# Mutating a nanobody against an archaeal nuclease domain

The target comes from an archaeal protein annotated as containing a Phage-Barnase-EndoU-ColicinE5/D-RelE like nuclease 3 domain.

Target sequence: MDIVFEINDRRGKKIFLTNKQEKHIITRHSDVKLENVRETIIDPLIIKKDKLDDDLNYYYKYDKIKKEYLLVVVKYLNGKGFILTSFYIKNIRK

The site spans helical residues (K20, Q21, H24, R28), strand residues (including V73, K75, L84, T85, F87 and I89) and loop residues (including H29, D50, L52, D53, D55 and R93). The binder is a 114-residue nanobody, and both chains are numbered sequentially.

Starting nanobody: QVQLVESGGGLVQAEGSLRLSCLVSGDTESAEIMGWYRQAPGKQREFVARITFGDYISYADSVRGRFTISKDNSKKTLYLQMGSLQPEDTAVYYCRLLLDEIYWGQGTQVTVSS

A model of the two together, with the target as the first chain:
């Protein structure tokens, strides 16, 4: 397992992006830049928890150039976070 | 507009098997996270299984080893293979799609008799 980057969330938990997940994001969402994924985790506009799936957290940050939000979906397991995917959306989920 | 339609539910004896399907229609090219949830009478809806486009799979502890989630992107279909079914698995099963919004199907009833 190759790690592309590792950062701490606002609680000090380590969040990882693996090479496999990076390839998935870039292949499916070619407009997503890893720098923006990193910045969204470090300085999110808002973090929402999934109401039914306790493991999932949704990080949002506004992109002024695209006029959309970058969503970064993080799965927390055993005190660590793993980035599952990232893509742009027009609105923050309710 | 995205629609999810579950099928494959029914009445089955304990220790039996069922295969649920969820057909996704509409614009779903970025369907990144799909899952199955269930709601038994008088209980809150609960997580069963989740799969990402990149095939990262998670299961609730209560179904691990008995249920298998899978997908067929070409058919836009999510599956749940349920084995070793027990009466406590009786519930309405819903598929869920995480996209620009969260989308739910109408559900399919699974009833497991002893």
């Amino acid at each position: 397992m190759d790690i592309v980057f590792e950062i701490n969330d606002r609680r000090g938990k380590k969040i990882f992006l693996t090479n496999k997940q990076e390839k998935h994001i870039i292949t499916r969402h070619s407009d997503v830049k890893l720098e923006n994924v990193r910045e969204t985790i470090i300085d999110p506009l808002i973090i929402k928890k999934d109401k039914l799936d306790d493991d999932l957290n949704y990080y949002y940050k506004y992109d002024k150039i695209k006029k959309e939000y970058l969503l970064v979906v993080v799965k927390y397991l055993n005190g660590k976070g793993f980035i599952l995917t990232s893509f742009y959306i027009k609105n923050i989920r309710k | 507009q995205v629609q999810l339609v579950e099928s494959g539910g029914g009445l089955v004896q304990a220790e039996g098997s069922l295969r649920l399907s969820c057909l996704v229609s509409g614009d779903t090219e970025s369907a990144e996270i799909m899952g199955w949830y269930r709601q038994a009478p008088g209980k809150q809806r609960e997580f069963v299984a989740r799969i990402t486009f990149g095939d990262y799979i998670s299961y609730a502890d209560s179904v691990r080893g008995r249920f298998t989630i899978s997908k067929d992107n070409s058919k836009k279909t999510l599956y749940l293979q349920m084995g070793s079914l027990q009466p406590e698995d009786t519930a309405v099963y819903y598929c869920r799609l995480l996209l620009d919004e969260i989308y739910w199907g109408q559900g399919t009833q699974v009833t497991v008799s002893s």

Every structure and binding outcome here is computed, and none has been measured. Each candidate is made from the best design so far and compared with it.

## E29L

What happens when CDR1 takes E29L?

Predicted affinity stays about the same, and the mutation is not kept. Binder residue 29 hydrogen-bonds to target R28 through its backbone, which leucine does just as glutamate does. The side chain therefore seems to matter little.

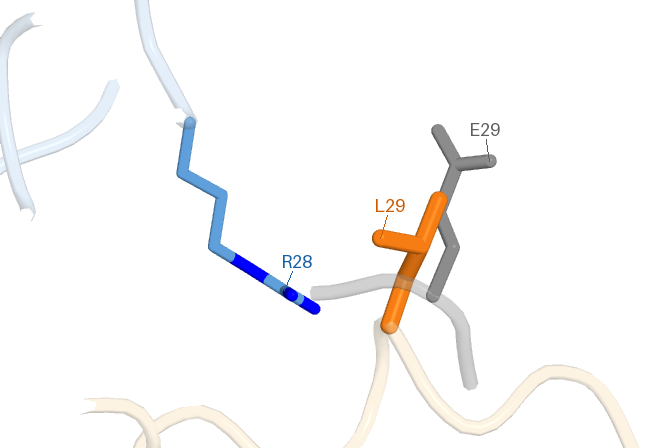
E29L is shown near target R28, with the old side chain gray, the new one orange and target residues blue. In every panel, a dashed line is a polar contact in that particular model; some don't hold up in repeat predictions, and the text doesn't count them.

## I102D

How does I102D in CDR3 fare?

The modelled interaction gets stronger, and this becomes the best design so far. Isoleucine only rests against target R93, whereas aspartate forms a salt bridge with it, a plausible source of the gain. Elsewhere, binder Y37 picks up a hydrogen bond and packing with target D53, and binder R50 pairs with target D55.

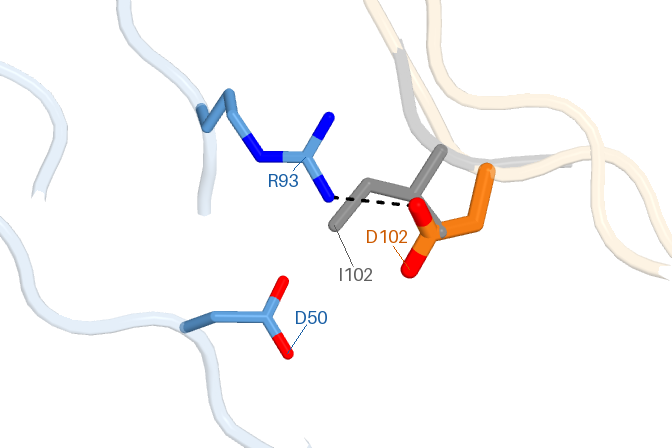
I102D is shown with target D50 and R93.

## E32N

What does E32N do in CDR1?

It is predicted to diminish binding greatly and is discarded. Binder E32 hydrogen-bonds to target H24, H29 and T85, forms a salt bridge with R28, and lies against H29 and F87. With asparagine, the model cannot place the nanobody reliably. The shorter, uncharged side chain probably cannot sustain this network.

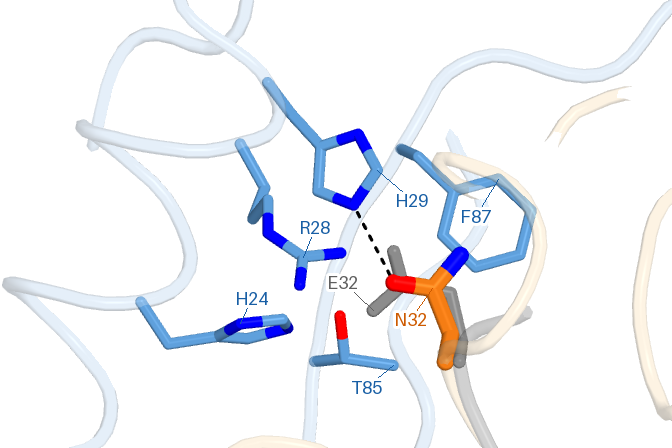
E32N is shown with target H24, R28, H29, T85 and F87.

## L99E

What follows from L99E in CDR3?

Predicted affinity decreases, so leucine stays. Either residue makes the same backbone hydrogen bond to target R93, and the glutamate gains no salt bridge. Farther away, binder Y37 loses touch with target D53, while binder E32 and R45 gain packing. These contacts do not clearly explain the decline.

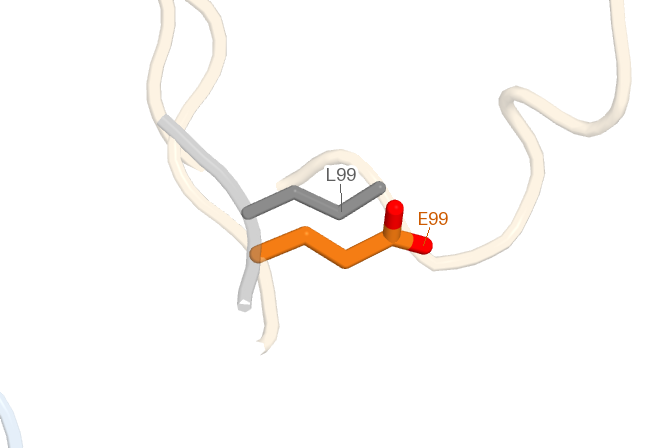
L99E is shown with no target residue close enough to be drawn.

## S30N/Y56D

How do S30N in CDR1 and Y56D in CDR2 perform together?

The pair is predicted to boost binding substantially, and both are carried forward. Binder residue 30 only grazes target R28 before and after. At binder position 56, tyrosine lies against target K75 and L84, while aspartate keeps the L84 contact and forms a salt bridge with K75. Binder A31 also gains a backbone hydrogen bond to target R28. The new charge pair is an attractive explanation, though this candidate cannot separate the mutations.

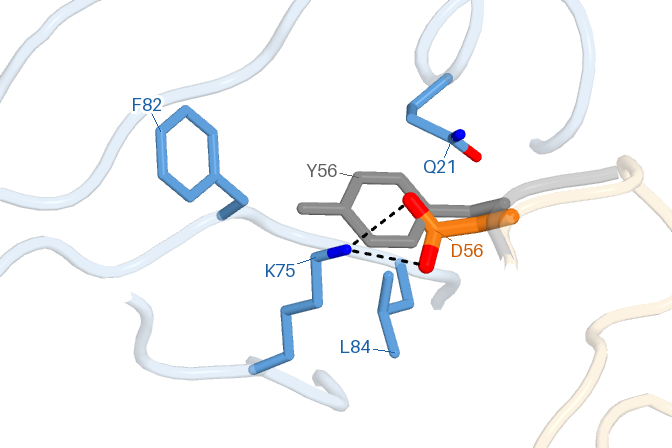
Y56D is shown with target Q21, K75, F82 and L84.

## E32G/D55W

What results from E32G in CDR1 with D55W in CDR2?

The combination is predicted to be tolerated, but it is not adopted. Glycine gives up the whole network of binder E32. Meanwhile binder residue 55, which as aspartate hardly reaches target K20, now spreads a tryptophan across target K20, Q21 and H24. Binder N30 and I33 add packing too. The new surface contact may offset the loss, so this does not show that E32G alone is harmless.

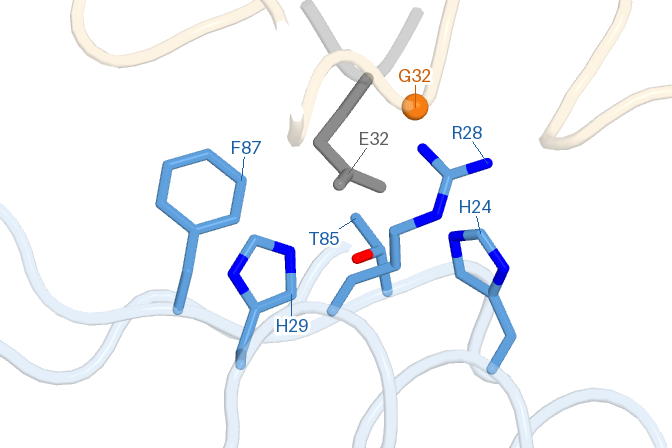
E32G is shown with target H24, R28, H29, T85 and F87.

## D100K

What is the effect of D100K in CDR3?

The modelled interaction is about as strong as before, and aspartate is retained. Both side chains lean on target I89. That neighbour is nonpolar and neither residue forms a salt bridge, which may be why reversing the charge matters so little.

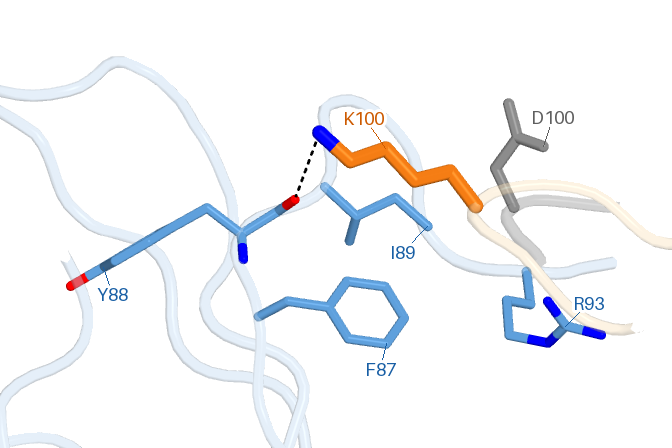
D100K is shown with target F87, Y88, I89 and R93.

## D56N

Where does D56N in CDR2 leave the design?

Predicted affinity is essentially unchanged, so D56 stays. Asparagine replaces the salt bridge to target K75 with a hydrogen bond and still sits against target L84. A neutral polar group of similar reach can apparently serve the lysine too.

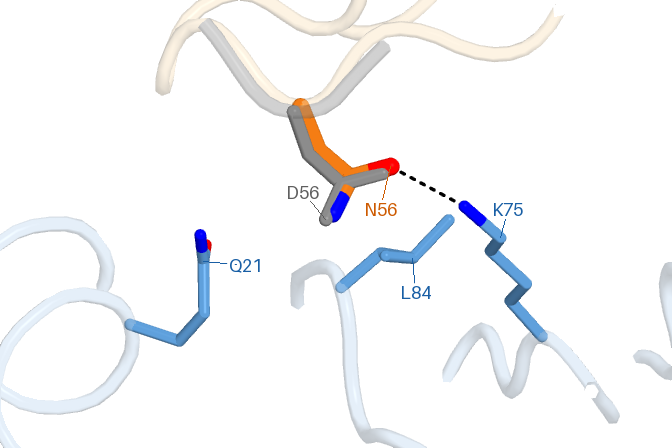
D56N is shown with target Q21, K75 and L84.

## D56S

How does the design respond to D56S?

It is less likely to bind, by the model, and serine is rejected. This CDR2 residue loses its bond to target K75 and only brushes target Q21 and L84, probably because it is too short. The links from binder Y37 to target D53 and binder R50 to target D55 appear here, as with D56N, so they alone are a poor guide to the outcome.

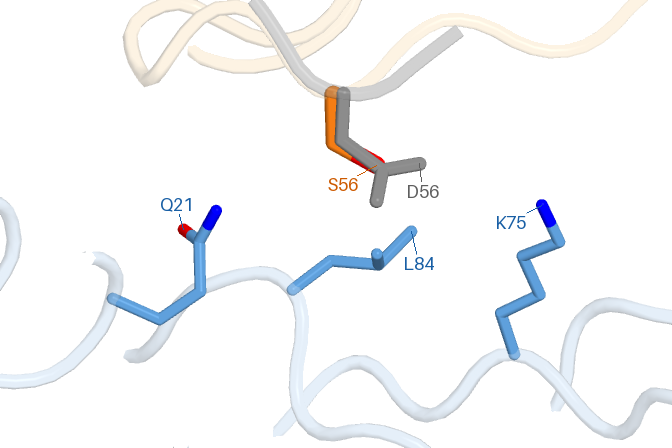
D56S is shown with target Q21, K75 and L84.

## G54S

What comes of G54S in CDR2?

Predicted affinity increases, and the mutation joins the best design so far. Glycine scarcely meets target K20 and H24. Serine hydrogen-bonds to target Q21, settles against H24 and makes a backbone hydrogen bond to K20. This closer fit to the helix seems to outweigh the loss of the backbone bond from binder A31 to target R28.

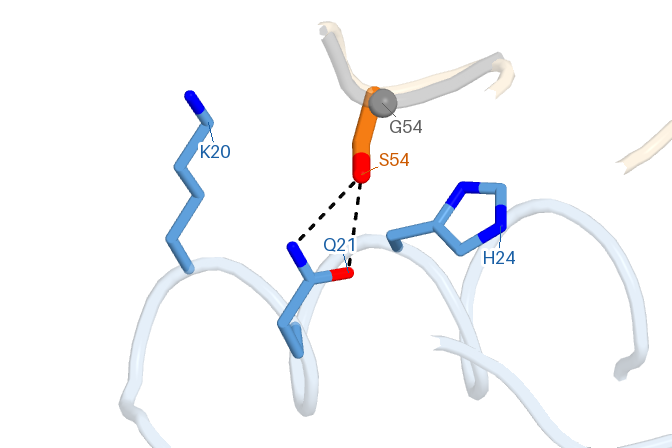
G54S is shown with target K20, Q21 and H24.

## E32S/S58Y

How does E32S in CDR1 fare alongside S58Y in CDR2?

The pair is predicted to be severely damaging and is dropped. Beforehand, binder E32 holds its network around target H24, R28, H29 and T85, and binder S58 lightly touches target K75. Afterwards, the model finds no dependable arrangement of the complex. The resemblance to E32N casts suspicion on losing the glutamate, but the bulky tyrosine may contribute.

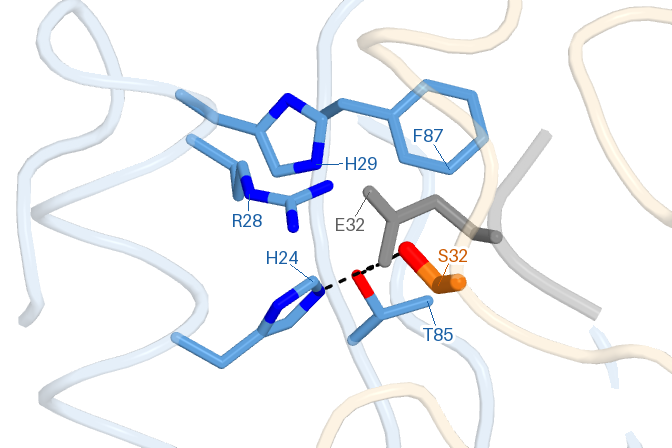
E32S is shown with target H24, R28, H29, T85 and F87.

## D100Y

What does D100Y do in CDR3?

It is predicted to be tolerated without advantage and is not kept. In the best design so far, binder D100 only skims target I89 and R93, whereas tyrosine packs against I89. With acidic, basic and aromatic residues performing alike, this position appears permissive.

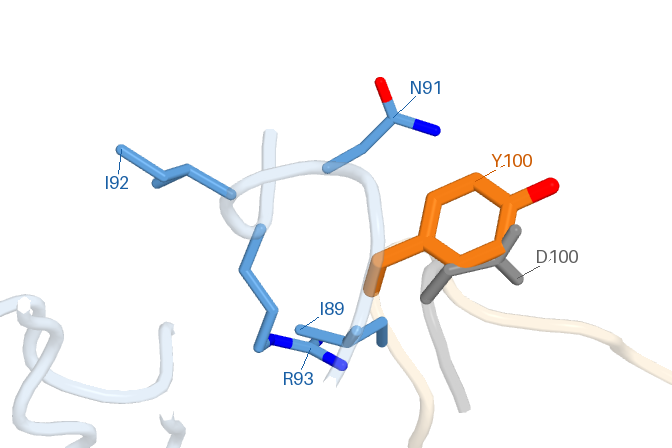
D100Y is shown with target I89, N91, I92 and R93.

## S54E/L99Q

What happens with S54E in CDR2 and L99Q in CDR3?

Predicted affinity holds steady, and neither is adopted. Glutamate keeps the backbone bond to target K20 and the packing on H24, while its side chain hydrogen-bonds to H24 in place of Q21. Glutamine preserves the backbone bond to target R93. Trading one polar partner for another may be why little changes.

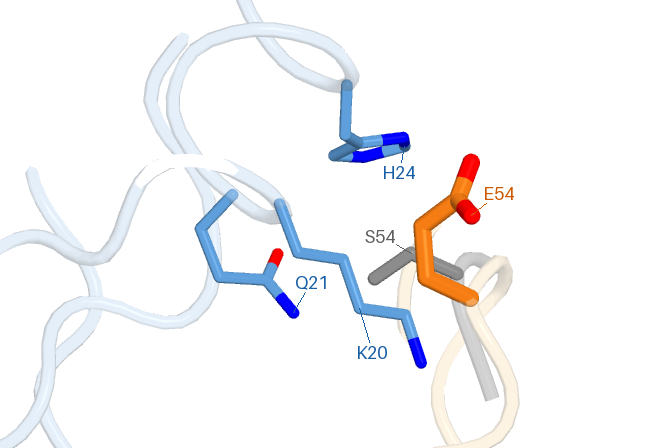
S54E is shown with target K20, Q21 and H24.

## E32Q/S54I

What follows from combining E32Q in CDR1 with S54I in CDR2?

The modelled interaction gets much weaker, so both are discarded. Glutamine keeps the hydrogen bonds to target H29 and T85 and the packing around F87, but loses the salt bridge to R28 and the bond to H24. Isoleucine lies against target K20, Q21 and H24 and retains the backbone bond, yet its side chain cannot hydrogen-bond to Q21. Both remove polar links to the helix, and either could be responsible.

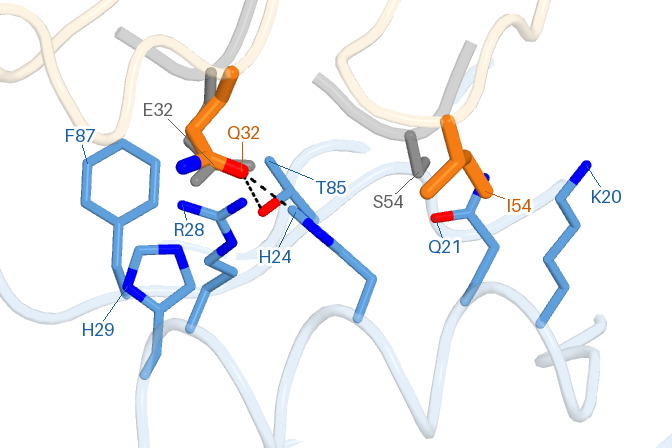
E32Q and S54I are shown with target K20, Q21, H24, R28, H29, T85 and F87.

## R50F/S54G

How do R50F and S54G, both in CDR2, turn out?

Predicted affinity decreases sharply, and neither is carried forward. Binder R50 forms a salt bridge with target D53 and touches target L56, whereas phenylalanine lies against target K75 and L84. Glycine keeps only the backbone bond to target K20. Binder Y37 and F47 also lose packing on target L52 and D53, respectively. S54G undoes an earlier gain, so the lost salt bridge cannot be given all the blame.

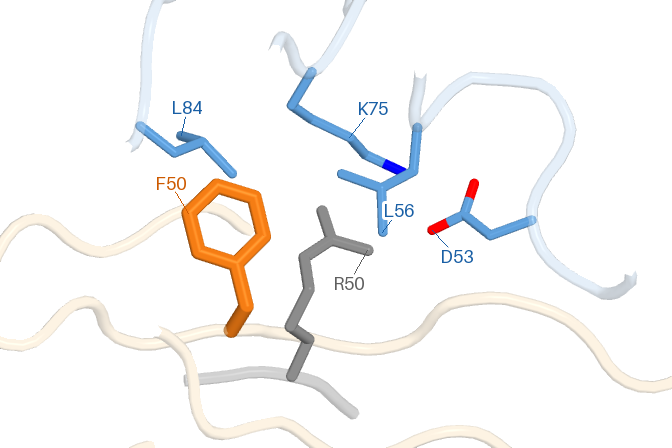
R50F is shown with target D53, L56, K75 and L84.

## D56G

What is the effect of D56G in CDR2?

The candidate is far less likely to bind, by the model, and aspartate remains. Glycine makes no lasting contact with the target, giving up both K75 and L84. Aspartate and asparagine perform alike, serine falls behind and glycine falls further, which suggests that this position needs a polar side chain long enough to engage both.

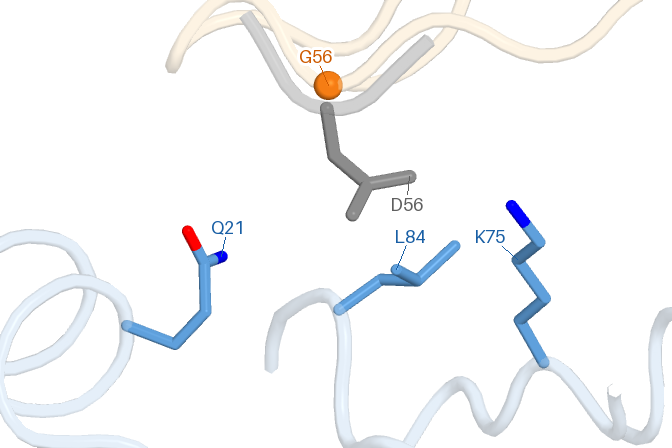
D56G is shown with target Q21, K75 and L84.

## A31I/S58E/E101R

What results from A31I in CDR1, S58E in CDR2 and E101R in CDR3?

Together they are predicted to be advantageous, and all three are kept. Binder residues 31 and 101 stay in marginal contact with target R28 and R93, respectively. Binder residue 58 goes from grazing target K75 to packing against it and forming a salt bridge, though it also approaches the like-charged target D55. That bridge is the most visible explanation, but no candidate tests S58E alone.

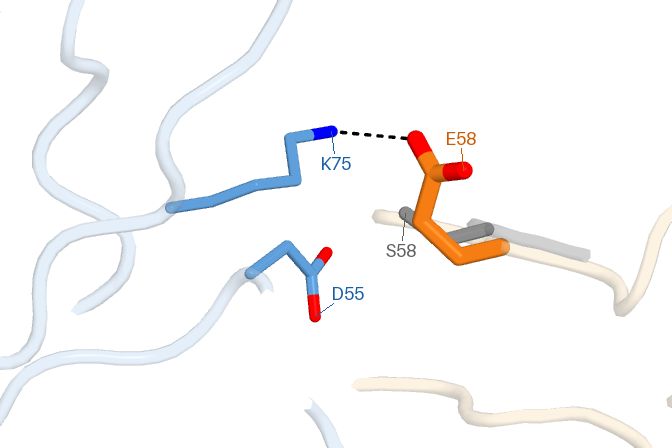
S58E is shown with target D55 and K75.

## The resulting design

The best design overall carries S30N/A31I/G54S/Y56D/S58E/E101R/I102D. Its predicted affinity is much higher than that of the starting nanobody, and its interface is modelled with confidence.

Final nanobody: QVQLVESGGGLVQAEGSLRLSCLVSGDTENIEIMGWYRQAPGKQREFVARITFSDDIEYADSVRGRFTISKDNSKKTLYLQMGSLQPEDTAVYYCRLLLDRDYWGQGTQVTVSS

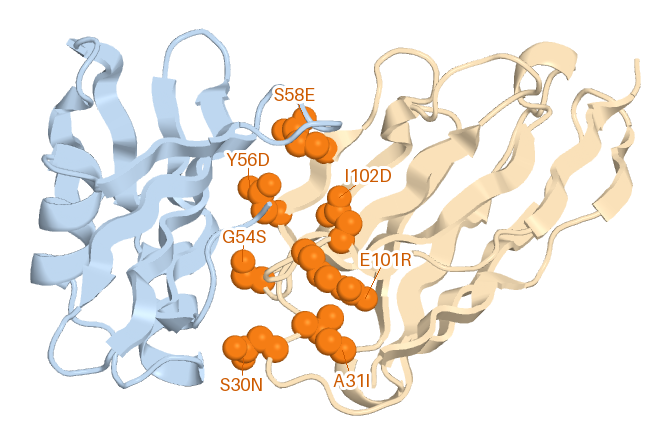
The whole final complex is shown with the target pale blue, the binder pale orange and the side chains that differ from the start as orange spheres.

## What this target wants from a binder

The predictions favor acidic side chains facing the target's basic residues. Binder E32 meets target R28 while bonding to H24, H29 and T85. Binder D56 and E58 meet target K75, although asparagine also serves at 56, and binder D102 meets target R93. Near the target's helix, position 54 favors a side chain that can hydrogen-bond, with serine improving on glycine.

The target's acidic loop takes the opposite charge: binder R50 pairs with target D53 and D55, and binder R96 with target D50 and D53. Binder I33, Y37, F47, F53 and W104 supply packing, though neither they nor R96 are tested by mutation. Binder positions 29 and 100 accept the substitutions tried.

The predictions argue against serine or glycine at binder position 56, glutamate at 99 and, more tentatively, losing R50. They also discourage replacing E32, whose loss is tolerated only in the candidate that adds a tryptophan at binder position 55.